A minibinder against a gammaproteobacterial terminase

A phenylalanine, carried on a helix just beyond the end of a β-strand, marked the site on this terminase from Gammaproteobacteria. Nearby ran strands rich in isoleucine and leucine, flanked by polar loops. The binder was a 67-residue miniprotein. All structures were computer models, and every effect on binding was predicted from them rather than measured.

Target sequence, possibly a single domain: MKPEHLALLRNKQWRLNNLYWITDKEGRPVRFKMTPEQSEYFDGIHNRNIILKARQLGFTTEVCIIQLDAAIFESAKCALIAHTLPDAKRLFREKIKYAYERLPDEIKAANPASNDSAGELVFSKGGSVTVSVSFRGGTLRYLHVSEFGKICAKQPEKAREIVTGAFEAV

Starting binder: MEIKKPKTLEEFKKELKKYLKKRGKKPDAVFNLSNMEDPKKALEEIIEENQKFPLDSVIFYFSKKKR

This is the structural model for those sequences.
Amino acid sequence: MKPEHLALLRNKQWRLNNLYWITDKEGRPVRFKMTPEQSEYFDGIHNRNIILKARQLGFTTEVCIIQLDAAIFESAKCALIAHTLPDAKRLFREKIKYAYERLPDEIKAANPASNDSAGELVFSKGGSVTVSVSFRGGTLRYLHVSEFGKICAKQPEKAREIVTGAFEAV
Amino acid sequence: MEIKKPKTLEEFKKELKKYLKKRGKKPDAVFNLSNMEDPKKALEEIIEENQKFPLDSVIFYFSKKKR
């Protein structure tokens, strides 16, 4: 990797807009780039953000990419929860694993996965993204609860457990 | 789109109710609860309210990262 690119790798916004491949609605690979709305969301991310979203604007993909980036480059421990475990694993496969697998070989070699499964990526420098139905936090930096409204409607006790666990992790 | 940043539970409930009334034709809404007085209570209220209304999706996350 060129020296000027190594300096850019320290810039999180540059990484988010330049390193990750996702799929479009026809399944074709496209480079992830934040829309103006996604950039506004990213700029608002600070300590202890609790963000509720009522419907999609592509934020699910953005949050997944933010989690992967934080796991690789910031050694962050991240969790992903969805309505069901198969749904969470599908989101993990389609957004997080897809992007990870298409990273430049040099980046993957600098922080190789020590665990690479259908529900988890753990990196040798300590970061991770884990699919879970619940979690105990203390070291968790990002919790992504996809489909929270559906969880509330169909599994309200699970929703309460998630909220309780999230606030204990703070 | 506008990110709502309510400071009290009353403000959050007011904004959420406004949003739910316009559900079928409105743009997505984002609520940032980070500076709210009692964000846990707000999430608990969403859980009780959502038991009565099917919502398409609510996504949230939080970060403990220090600057």

Each mutant was made from, and compared with, the baseline, meaning the best design up to that point.

The first mutation, A29V, lay in the binder's second strand, where alanine formed a backbone hydrogen bond with target A54. For this variant, the predicted strength of binding grew, and it became the baseline. The pose shifted: valine paired with target L52 instead, while binder F31 and L33 lost their former backbone partners. Valine favors β-structure and may have settled the strand in a different register.

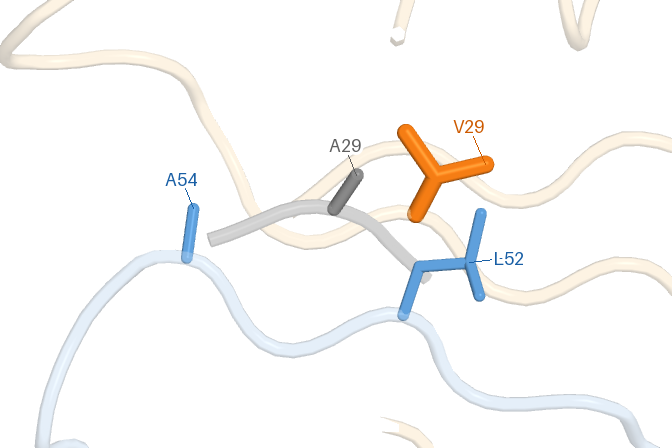
A29V with target L52 and A54; in the close-ups, the old side chain is gray, the new one orange and target residues blue. Dashes in these pictures mark polar contacts in a single prediction; the text goes by what most predictions agree on, which may be fewer bonds.

I47W replaced an isoleucine in the binder's second helix that lay against target F148, C152, A159 and R160. When it was modeled, the complex was about as stable as before, and the baseline stood. Tryptophan touched target C152 and V163, while binder L43 reached F148. The larger ring seemed to redistribute the packing without adding to it.

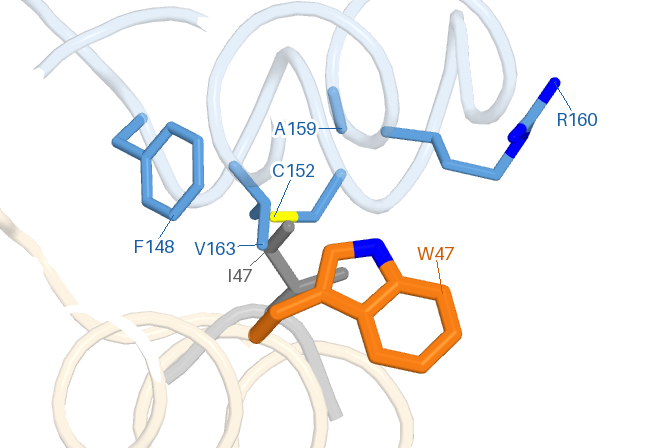
I47W with target F148, C152, A159, R160 and V163.

I3L altered a first-strand residue that only grazed target E40 and G44. Carrying it, the binder was essentially unchanged in predicted binding, and the mutation was left behind. Leucine brushed G44 alone. So peripheral a position probably had little reason to prefer either isomer.

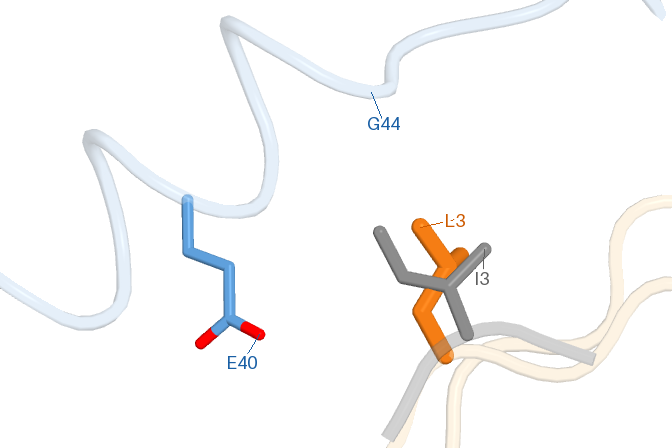
I3L with target E40 and G44.

N50S shortened a second-helix asparagine that rested on target G149 and C152. The models suggested that it rendered the binder more potent, and it joined the baseline. Serine kept the C152 contact, while binder L43 gained target F148, binder I47 gained target P156, and binder K40 hydrogen-bonded to target T164. The smaller side chain may have let the whole helix seat more closely.

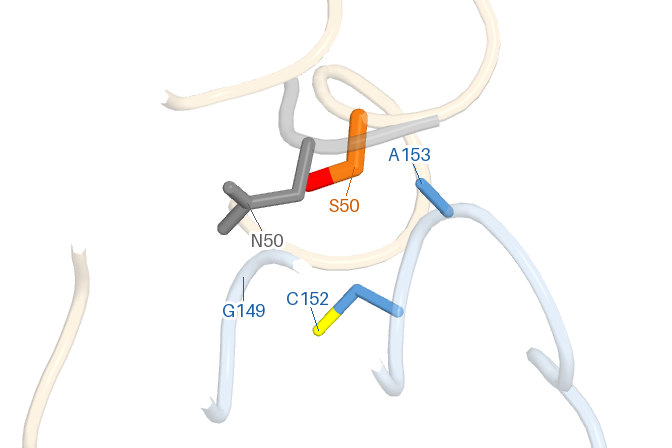
N50S with target G149, C152 and A153.

M1Y changed the binder's N-terminal methionine, which lay across target E40, Y41 and F59. Predicted binding suffered, so methionine stayed. Tyrosine hydrogen-bonded to the target backbone at E37 and Y41 and still touched F59, but binder Y61 lost a hydrogen bond to target N49. A flexible chain may have fitted here better than a rigid ring, despite the ring's new polar contacts.

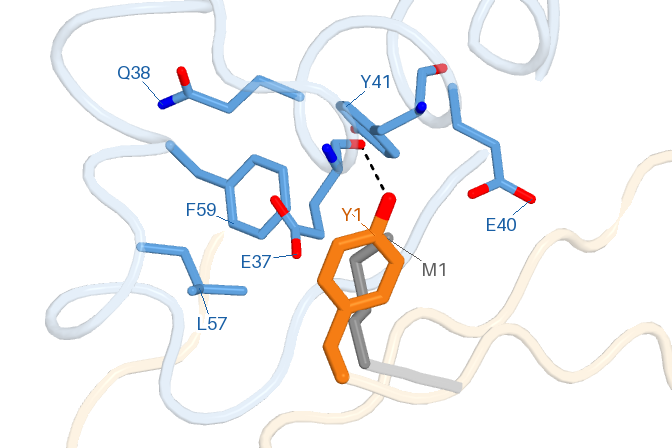
M1Y with target E37, E40, Y41 and F59.

K65E reversed a charge in the binder's C-terminal tail, where lysine leaned on target N47. The expectation from the model was that binding stayed about the same, and lysine was retained. Glutamate kept the contact and added a hydrogen bond to N47. Such a bond, probably competing with water, may have been worth little.

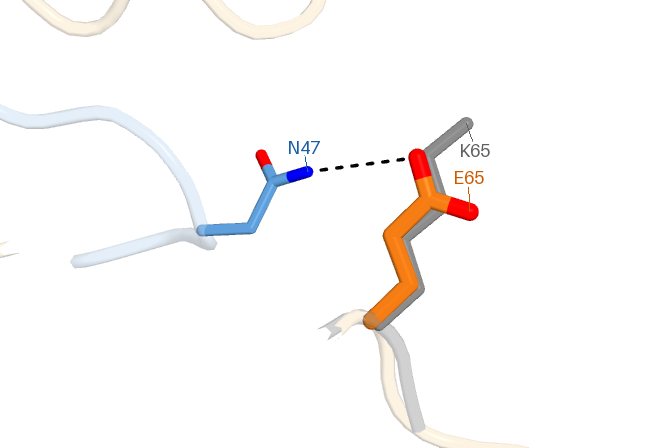
K65E with target N47.

D28E lengthened a binder loop aspartate that sat against target K53. The computed strength of binding shrank, and the mutant was set aside. Glutamate left K53 for target L57 and F59, and binder Q51 lost a hydrogen bond to the backbone of target C152. The extra methylene may have carried the negative charge away from lysine and into nonpolar surroundings.

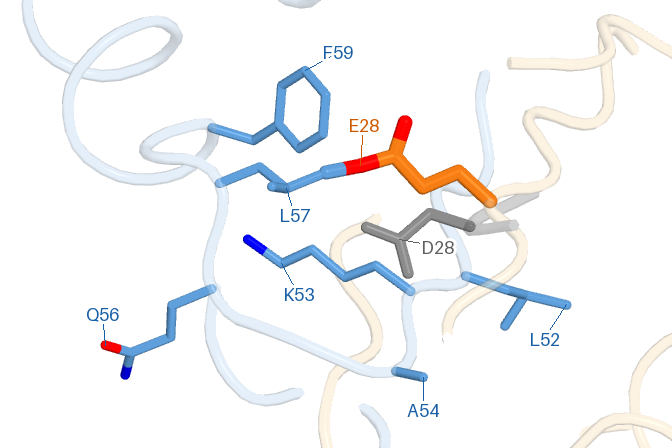
D28E with target K53, L57 and F59.

I46V trimmed a second-helix isoleucine that touched target I50 and F148. When it was modeled, the complex was largely unaffected, and the baseline did not change. Valine gave up I50 but held F148, which suggested that the longer reach was dispensable.

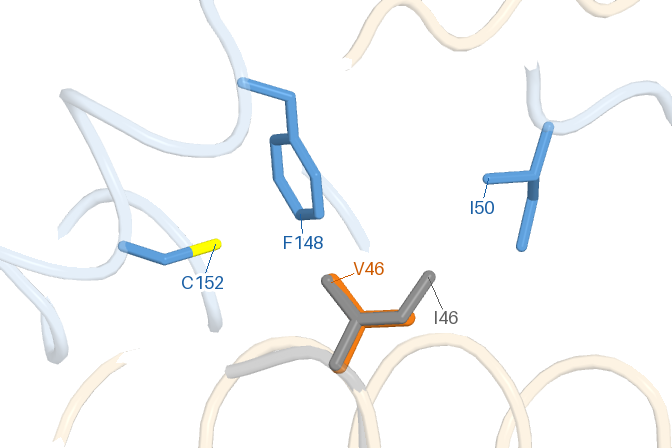
I46V with target I50 and F148.

N32D+L33I changed neighbors at the end of the binder's second strand. The asparagine lay on target H46, while the leucine touched target I50 and made a backbone hydrogen bond with target R48. Carrying both, the binder was improved in predicted binding, and both were kept. Aspartate made only glancing contacts. Isoleucine preserved the leucine's interactions and also rested on R48, and binder S34 gained hydrogen bonds to the target backbone at N47 and R48. The strand's end may have been better anchored, though neither mutation could be credited alone.

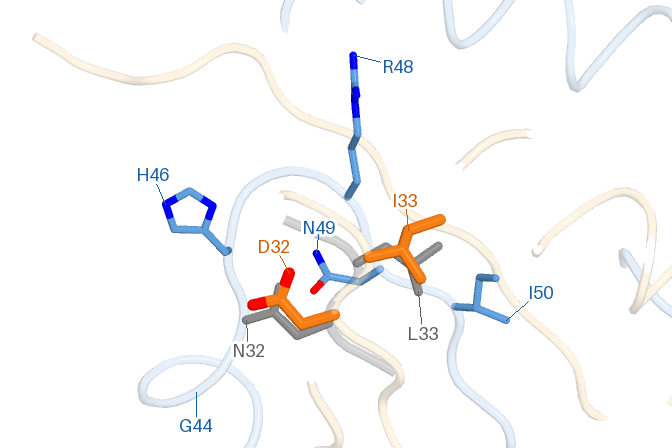
N32D+L33I with target H46, R48, N49 and I50.

D28H returned to the loop aspartate, which now both touched target K53 and hydrogen-bonded to the backbone of target A54. The mutation left the binder about equally potent in the model, and was not adopted. Histidine lost that bond but lay against K53 and L57, while binder Y19 gained contacts with K53. Unlike glutamate, it stayed beside the lysine without bringing a negative charge toward L57, which may explain why it was tolerated.

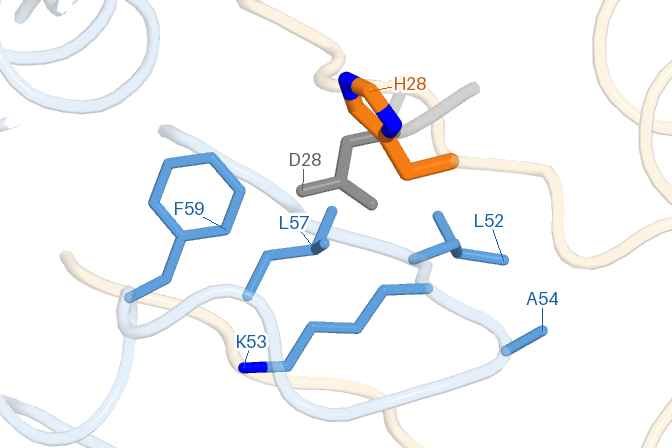
D28H with target K53, A54 and L57.

Y19F removed the hydroxyl from a tyrosine in the binder's first helix that rested on target L52. Predicted binding was hardly affected, and tyrosine remained. Phenylalanine made the same contact, so the ring appeared to be the useful part.

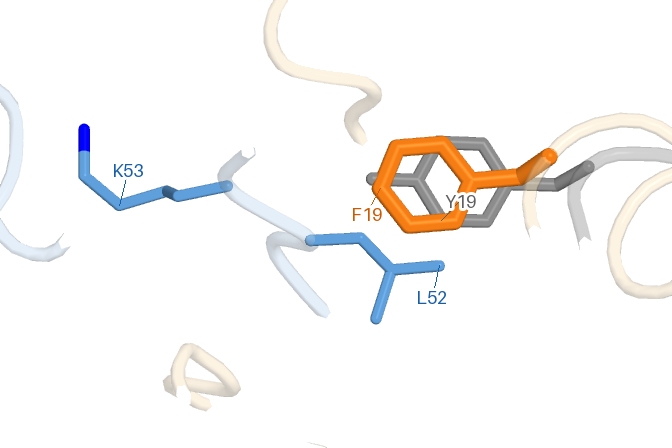
Y19F with target L52 and K53.

D32W put a large aromatic in place of the binder aspartate that skimmed target H46, R48 and N49. The prediction was that it weakened binding, and it was dropped. Tryptophan lay on target G44 and H46 and hydrogen-bonded to the G44 backbone. However, binder S34 lost its bonds to target H46 and N47, and binder K25 came close to the like-charged target R55. The bulk probably disturbed the neighboring polar contacts.

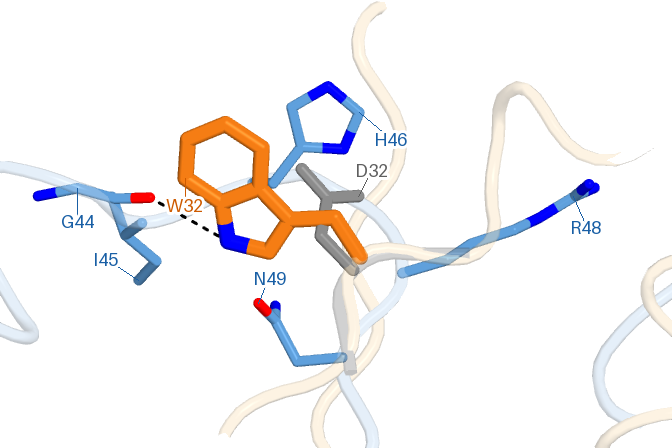
D32W with target G44, H46, R48 and N49.

V29W enlarged the binder valine whose backbone paired with target L52. For this variant, the predicted strength of binding fell, and valine was kept. The pairing survived, but tryptophan found no packing partner on the target, and binder V30, S34 and I59 each lost contact with part of it. Since valine had also outdone alanine, the position seemed to suit a compact, β-branched residue.

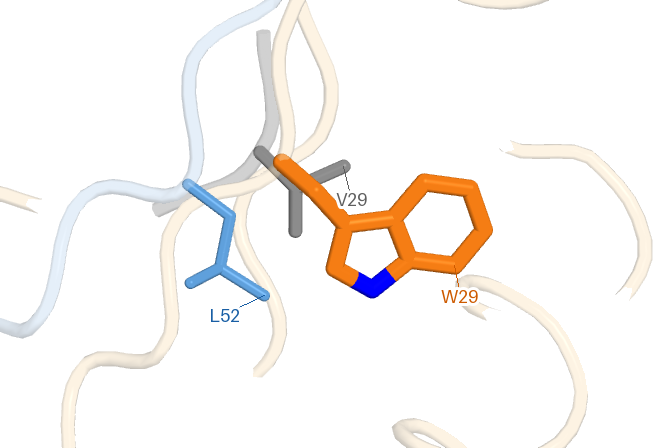
V29W with target L52.

F60H altered the binder's third strand. Phenylalanine was nestled among target I50, L143, V145, F148, I162, V163 and A166, and its backbone paired with V145. When the mutation was modeled, the complex was stabilized, and histidine entered the baseline. It occupied a different place altogether, pairing through its backbone with target N49, touching target Y41, V63 and I66, and hydrogen-bonding to Y41. The gain therefore probably reflected a rearranged strand, with a polar ring suited to its new tyrosine neighbor, and did not imply that the old hydrophobic pocket preferred histidine.

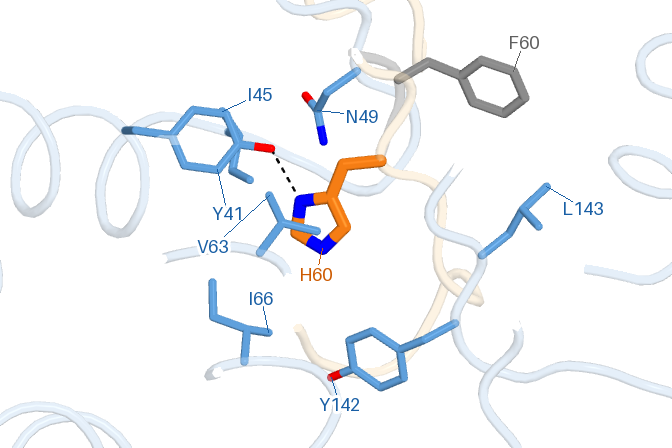
F60H, with the old binder laid onto the new pose, among target Y41, N49, V63, I66 and L143.

P39D+F53E+K64E introduced three acidic residues. The proline, in the binder's second helix, lightly touched target R48. Of the two loop residues, the phenylalanine had no steady target contact and the lysine grazed target N47. Carrying the set, the binder gained in predicted binding, and all three went forward. D39 formed a salt bridge with target R48 and touched target F167, while binder E53 and E64 remained as detached as their predecessors. The salt bridge was a plausible cause, but no mutant isolated it.

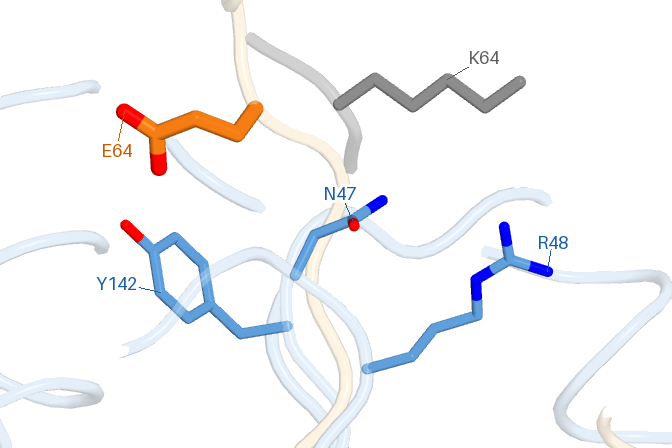
K64E, from P39D+F53E+K64E, with target N47, R48 and Y142.

F62M replaced a third-strand phenylalanine that contacted target I45, H46, N47 and Y142 and hydrogen-bonded to N47 through its backbone. The binder was predicted to be about as potent as before, and the baseline held. Methionine lost I45 and H46 but kept Y142 and the backbone pairing with N47, which may have mattered more than the ring.

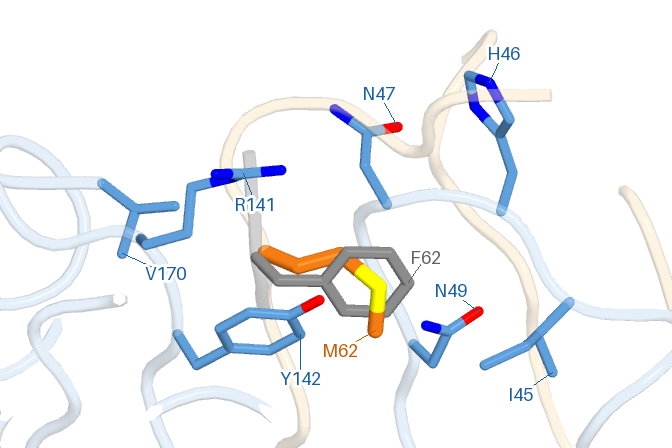
F62M with target I45, H46, N47 and Y142.

Y19M+I47V+I59M touched both binder helices and the third strand. The tyrosine lay on target L52 and A54, and I47 on target F148, C152, A159 and R160. Binder I59 touched target V145 and F148 and paired with the V145 backbone. Predicted binding suffered severely, and the set was discarded. M19 scarcely reached L52, and V47 touched only target C152 and P156. M59 kept the old contacts and added target I50, but binder F12, I33 and I46 all lost that residue. The hydrophobic center had probably loosened, although the blame could not be apportioned.

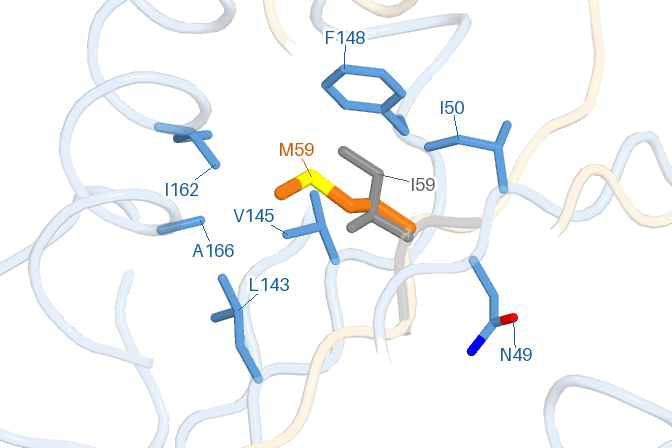
I59M, from Y19M+I47V+I59M, with target I50, V145 and F148.

The best design overall was thus A29V+N32D+L33I+P39D+N50S+F53E+F60H+K64E. It was predicted to bind far better than the starting binder, with a confidently modeled interface.

Final binder: MEIKKPKTLEEFKKELKKYLKKRGKKPDVVFDISNMEDDKKALEEIIEESQKEPLDSVIHYFSEKKR

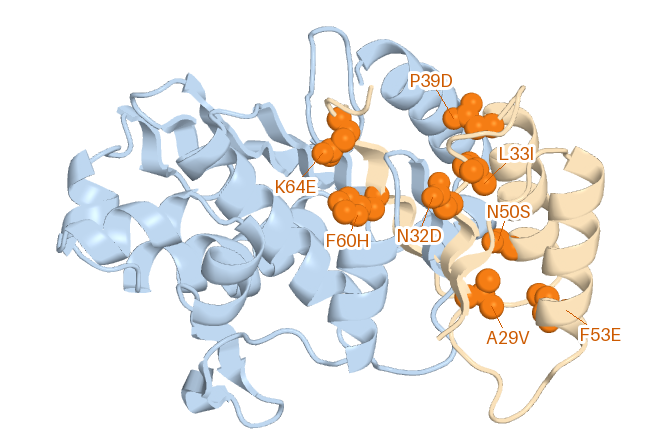
The whole final complex, with the target pale blue, the binder pale orange and the side chains that differ from the start as orange spheres.

The predictions favored a binder that paired backbone to backbone with the target. Binder residues 29, 31 and 33 ran along target L52, I50 and R48, while residues 56 to 63 engaged both that stretch and the one from R141 to F148. Compact, β-branched valine suited binder position 29. Hydrophobic side chains covered target I50, L52, F148 and V163, chiefly from binder positions 12, 19, 31, 33, 43, 46, 47 and 59. Position 19 accepted either tyrosine or phenylalanine, and positions 46 and 47 each tolerated a change in size.

Around this center, the models favored a small serine at binder position 50 facing target C152, and histidine at 60 beside target Y41. Aspartates at 32 and 39, near target H46 and R48, belonged to favorable combinations but were never tested alone. The changes to avoid were tryptophan at 29 or 32, tyrosine at 1, glutamate at 28, and the joint replacement of Y19, I47 and I59 with methionine, valine and methionine. An added hydrogen bond at the rim did not by itself bring a predicted gain.